# Substitutions in a minibinder against Gilvimarinus FliT

The starting design was an 81-residue, three-helix minibinder that laid its first helix against a largely helical surface of the flagellar protein FliT from Gilvimarinus.

Target: MSDSAARWSSIIDQAERVNARLAKCAVSGEWDEFNRELAVRDRLLAQLNELAVESLPQDESLALSRRLQQLGEQNQHLVALAQTHKQQLQQSHRQTVKGDKAVKAYQKT

Starting binder: NSIILFHILVQQLIDTIVIKILASDNPDHKDALAEYVEFLREIVEELYELARSGDDDDEEEAEEFFERILRILNEILDEAR

Predicted complex (target, then binder):
Amino acid sequence: MSDSAARWSSIIDQAERVNARLAKCAVSGEWDEFNRELAVRDRLLAQLNELAVESLPQDESLALSRRLQQLGEQNQHLVALAQTHKQQLQQSHRQTVKGDKAVKAYQKT
Amino acid sequence: NSIILFHILVQQLIDTIVIKILASDNPDHKDALAEYVEFLREIVEELYELARSGDDDDEEEAEEFFERILRILNEILDEAR
Repeated sequence: MSDSAARWSSIIDQAERVNARLAKCAVSGEWDEFNRELAVRDRLLAQLNELAVESLPQDESLALSRRLQQLGEQNQHLVALAQTHKQQLQQSHRQTVKGDKAVKAYQKT
Repeated sequence: NSIILFHILVQQLIDTIVIKILASDNPDHKDALAEYVEFLREIVEELYELARSGDDDDEEEAEEFFERILRILNEILDEAR
């Protein structure tokens, strides 16, 4: 394994662990912690971008591509969790507006 | 590096930006950014298919464009950091 491929693999390992923590944060509703952990993953991806300027042997490039594809499948799960959170925020806002109107109407009577 | 690896890396960055937008305190405030990033995803998919089906000149053009898209995505991520 080349030194560059070893660095790719280490960064991908770290990203996989961060993804596991992100999923736990989302399930438990800890969105502040989710965003802090997402910044960690963001920095890991920036390191991969820096490594991308170097060529990899074809076998190592293909193996790393398969690992990154698996990481991408985890992204779809995280997107679904974040979409549910966004929808819950939008629903809560609509319910608050309806509640305020009902309170104001009651107070007038 | 192979066009396959670049394509997947670009997809990871796009997904990260989408997740950051969706998980933010004001996700609706960033609808225009989300639309722009999804537009980039569509362009990336078209260029990837052209690079796979094209000759060496088409592949070289696609690689240059992927490098430009990577720079744009990194600038977006820097601002989000």

Binder residues L5, I8, L9, L13, I19 and L22 formed a hydrophobic stripe along that helix. Among them, Q12 and D15 hydrogen-bonded to target N75, T16 reached target R41, and K20 paired with target D42. The other helices added mostly polar contacts. All structures and binding outcomes here came from computational models, not measurements.

Each design was compared with the best so far, called the reference.

## L to V at position 22, N to S at 74, R to M at 81

Binder L22 rested on target V79, A82 and Q83, N74 bonded to target N49, and R81 formed a salt bridge with target D42. The substitutions were predicted to harm binding. No reliable pose emerged to explain why, and the starting design remained the reference.

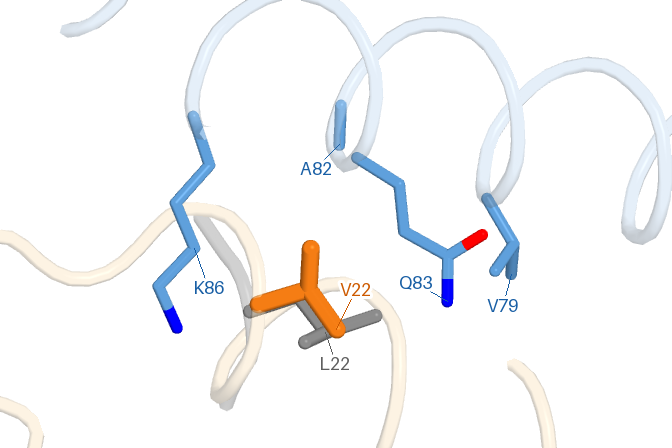
L to V at position 22 near target V79, A82, Q83 and K86, with the old side chain gray, the new one orange and target residues blue. These views use one predicted model apiece and draw its polar contacts as dashes; the discussion ignores those that don't recur across predictions.

## I to Y at position 8

Binder I8 lay against target S65 and L68. The tyrosine variant was expected to bind far more avidly than the reference. Y8 kept both contacts and reached target Q69, suggesting that the ring covered more of this helix. The substitution was carried forward.

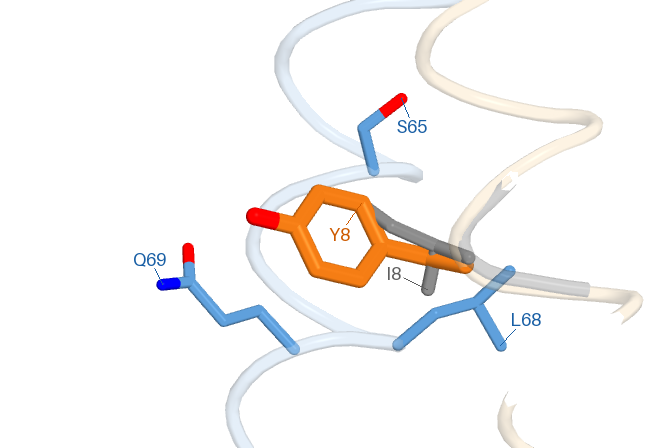
I to Y at position 8, with target S65, L68 and Q69.

## L to M at position 13, T to Q at 16, I to L at 19

Binder L13 touched target L45, T16 bonded to target R41, and I19 sat among target F34, L38, L78 and V79. The computed outcome was positive for binding, and this became the reference.

M13 added target N49, while L19 lost target F34. Q16 packed against target L38, R41, D42 and L45, hydrogen-bonding to R41, D42 and the L38 backbone. Its longer amide plausibly suited this mixed polar and greasy patch, but no substitution was tested alone.

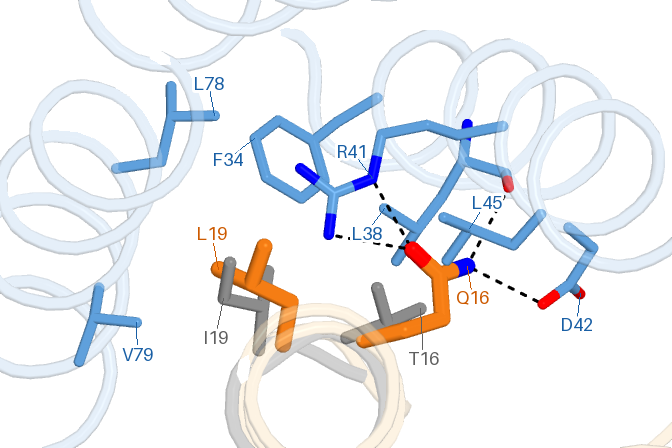
I to L at position 19 and T to Q at 16, with target L38, R41, D42 and V79.

## S to N at position 2

Binder S2 hydrogen-bonded to target S61. With asparagine, predicted affinity was about the same. N2 only grazed target S55, L56 and S61, so the serine's bonds may have mattered little. The reference kept S2.

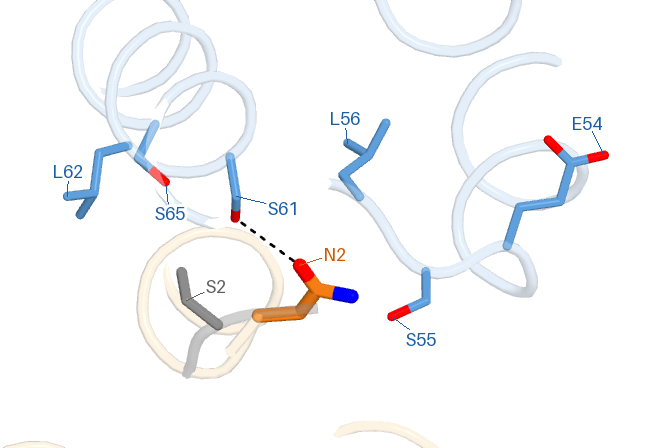
S to N at position 2, with target S55, L56 and S61.

## Q to W at position 11

Binder Q11 had no consistent partner on the target. With tryptophan there, binding was predicted to go down sharply. W11 reached target Y106 and T109, but binder Y8, M13 and Q16 each lost a contact. The bulky ring may have disturbed the helix's seating.

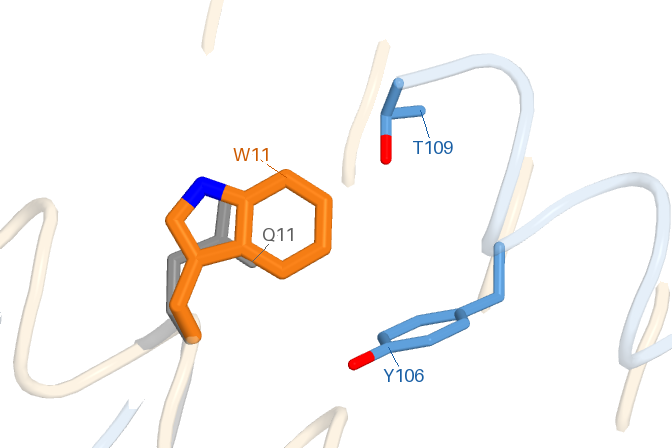
Q to W at position 11, with target Y106 and T109.

## Q to W at position 11, Q to N at 12, E to H at 67

Of these binder residues, only Q12 steadily engaged the target, at L68, L71 and N75. The variant's modelled affinity decreased greatly. N12 still made hydrogen bonds but lost packing on target L71, W11 again met target Y106 and T109, and H67 stayed unengaged. W11 alone could have accounted for the decline.

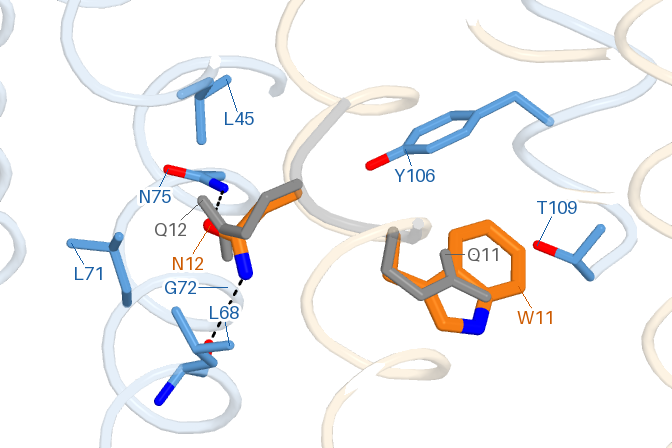
Q to N at position 12 and Q to W at 11, with target L68, L71, N75 and Y106.

## D to Q at position 15

Binder D15 packed against and hydrogen-bonded to target N75. For predicted binding, glutamine was very harmful. Q15 kept N75 and added target G72 and Y106, while binder D31 lost its salt bridge to target K86 and Y8 its bond to target Q69. The longer, neutral side chain may have bought local contacts at the expense of overall fit.

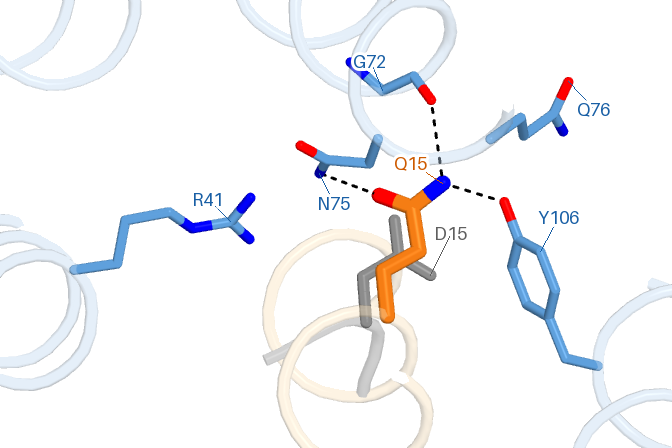
D to Q at position 15, with target G72, N75 and Y106.

## A to P at position 23

Binder A23 touched target F34, and its backbone bonded to target N35. The proline variant was expected to bind less avidly than the reference. P23 gained target W31 but lost the N35 bond, perhaps because proline constrains the backbone and lacks an amide hydrogen.

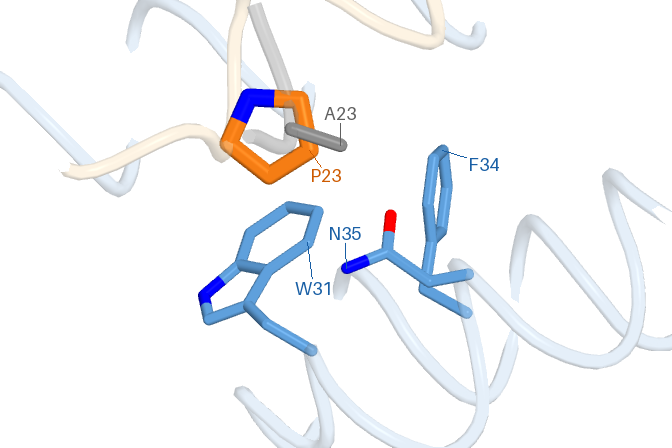
A to P at position 23, with target W31, F34 and N35.

## N to G at position 1, Q to N at 16, R to E at 71

Binder N1 bonded to the target backbone at A52, E54 and L56, Q16 filled the patch around target R41, and R71 had no regular partner. The computed outcome was strongly negative for binding. G1 merely brushed target S61, N16 held only target D42 and L45, and E71 found no partner. Either shortened residue could have been responsible.

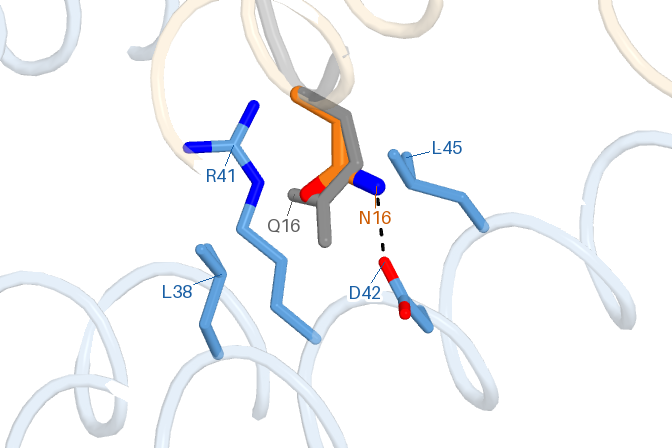
Q to N at position 16, with target L38, R41, D42 and L45.

## L to S at position 5, L to R at 19, D to T at 28

Binder L5 packed against target W8 and L64, L19 against target L38, L78 and V79, and D28 skimmed target K86 and Q90. Predicted affinity was greatly diminished. The variant could not be placed reliably, though putting polar groups into two hydrophobic sites was a plausible cause.

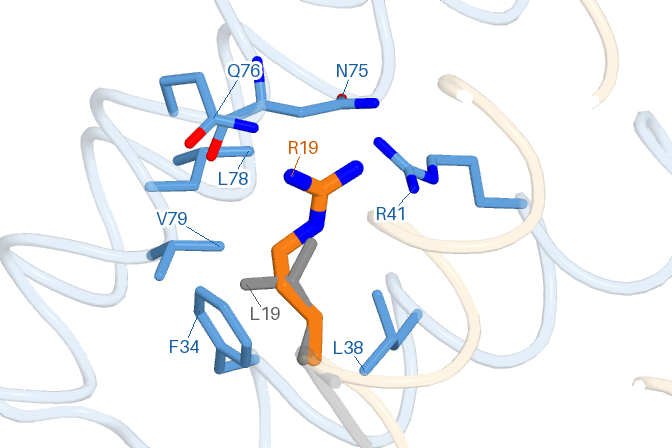
L to R at position 19, laid onto the reference pose, with target L38, L78 and V79.

## F to R at position 6

Binder F6 made only glancing contact with target A52. With arginine, binding was expected to fall steeply. R6 packed against A52, but binder I4 and L5 lost contacts with target S65, hinting that the start of the helix had been unsettled.

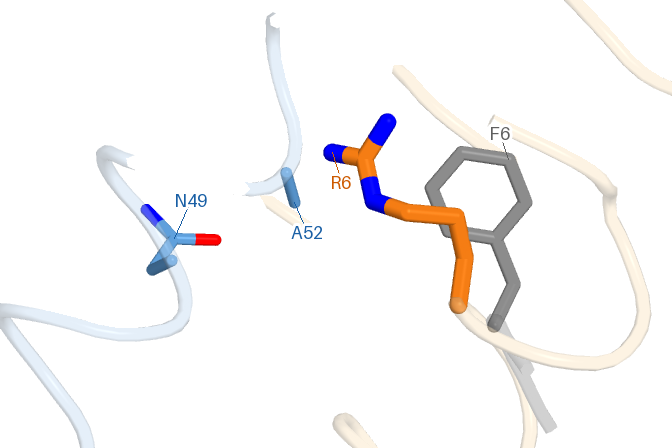
F to R at position 6, with target N49 and A52.

## D to Q at position 15, Q to N at 16, A to S at 23

Binder D15 engaged target N75, Q16 the target's R41 patch, and A23 target F34 and N35. Modelled affinity decreased greatly. Q15 added target G72 and S23 added target W31, while N16 lost target L38. Q15 had been costly alone, leaving the others' roles uncertain.

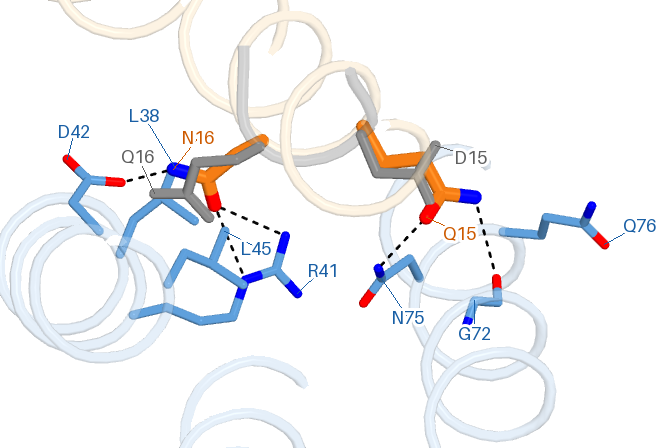
Q to N at position 16 and D to Q at 15, with target L38, R41, D42 and N75.

## Y to K at position 8

Binder Y8 covered target S65, L68 and Q69 and hydrogen-bonded to Q69. Lysine was predicted to be very harmful to binding. K8 kept the same partners and the bond, yet the pose shifted. A flexible, charged chain probably could not replace the ring's broad surface.

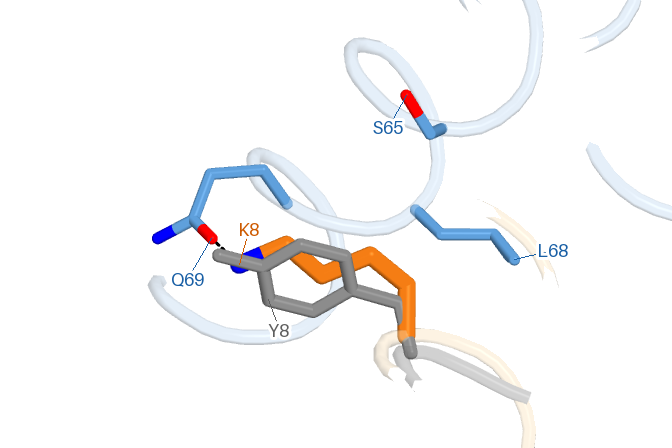
Y to K at position 8, with target S65, L68 and Q69.

## Y to H at position 8, D to E at 15, L to I at 19

Binder Y8 bonded to target Q69, D15 to target N75, and L19 nestled against target L38, L78 and V79. This variant was expected to bind far less avidly. H8 lost the Q69 bond, E15 retained N75, and I19 regained target F34. The smaller ring or longer acid may have fitted poorly, but the effects could not be separated.

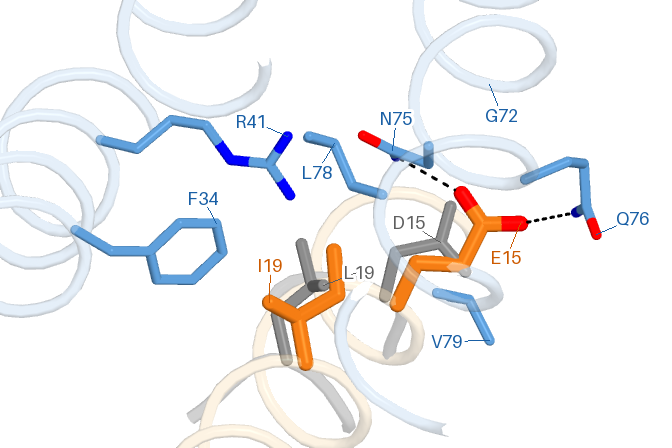
L to I at position 19 and D to E at 15, with target F34, N75, L78 and V79.

## L to I at position 22, L to Y at 70, L to N at 77

Binder L22 sat on target V79, A82 and Q83, while L70 and L77 grazed target N49 and D42, respectively. The computed outcome was essentially flat for binding, and the reference stayed. I22 added target K86, and Y70 and N77 hydrogen-bonded to N49 and D42. Losses at binder S2, Y8 and Q16 may have offset these gains.

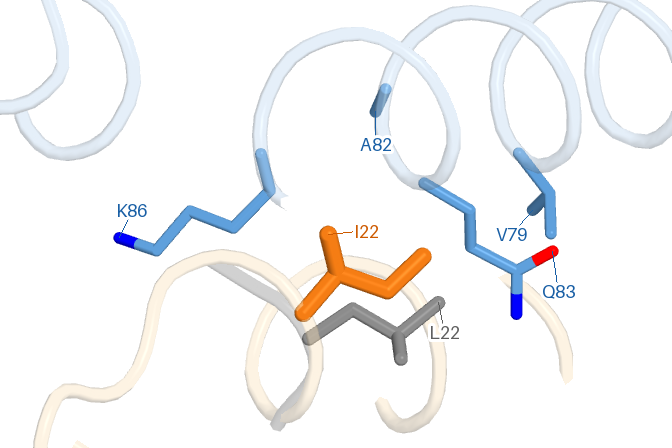
L to I at position 22, with target V79, A82, Q83 and K86.

## Y to F at position 8, M to L at 13, A to Q at 23

Binder Y8 bonded to target Q69, M13 touched target L45 and N49, and A23 met target F34 and N35. Predicted affinity was diminished. F8 and L13 kept their packing partners and Q23 added target W31, but the bonds to Q69 and N35 disappeared, which may have contributed.

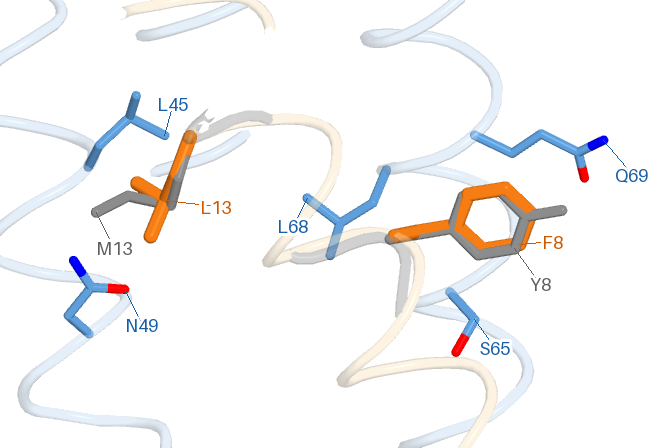
Y to F at position 8 and M to L at 13, with target L45, N49, L68 and Q69.

## L to E at position 9, L to F at 22, A to E at 23

Binder L9 lay on target L48 and N49, L22 on target V79, A82 and Q83, and A23 on target F34. Binding was predicted to drop sharply. No dependable pose was found, so the cost of placing charges beside hydrophobic residues remained only a possible explanation.

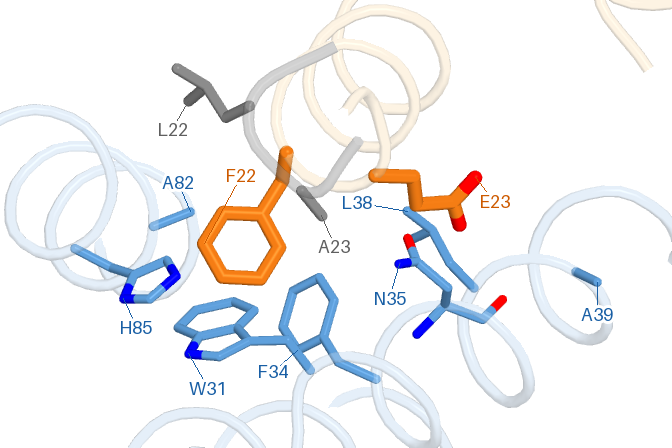
L to F at position 22 and A to E at 23, laid onto the reference pose, with target W31, F34, N35 and A82.

## The final design and what FliT wants

The best design combined I to Y at position 8, L to M at 13, T to Q at 16 and I to L at 19. Its interface was confidently modelled, and its predicted binding was far better than the starting design's.

Final binder: NSIILFHYLVQQMIDQIVLKILASDNPDHKDALAEYVEFLREIVEELYELARSGDDDDEEEAEEFFERILRILNEILDEAR

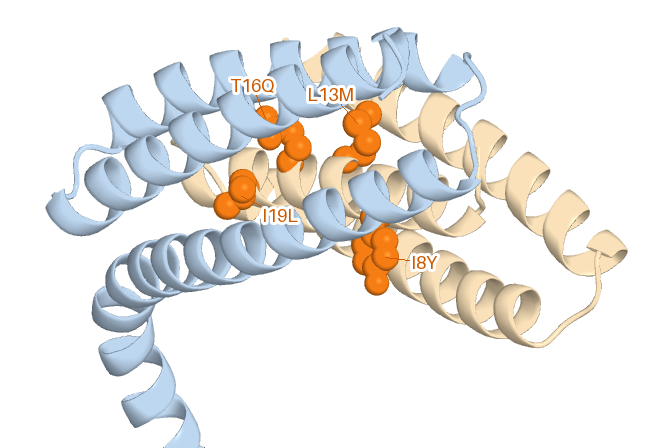
The final complex, with the target pale blue, the binder pale orange and side chains that differ from the start as orange spheres.

The predictions favored an interface carried by the binder's first helix. Tyrosine at position 8, lying across target S65, L68 and Q69, had the clearest support. Glutamine at 16, bridging target R41 and D42, was favored together with M13 and L19. The preferred binder also kept leucines at 5, 9 and 22 for hydrophobic packing, Q12 and a short aspartate at 15 against target N75, and alanine at 23.

The predictions argued against arginine at 6, lysine at 8, tryptophan at 11, glutamine at 15 and proline at 23, and less directly against other charges in the hydrophobic stripe. Extra contacts were no guarantee: every design that newly reached target Y106 lost contacts elsewhere and was predicted to bind much more weakly.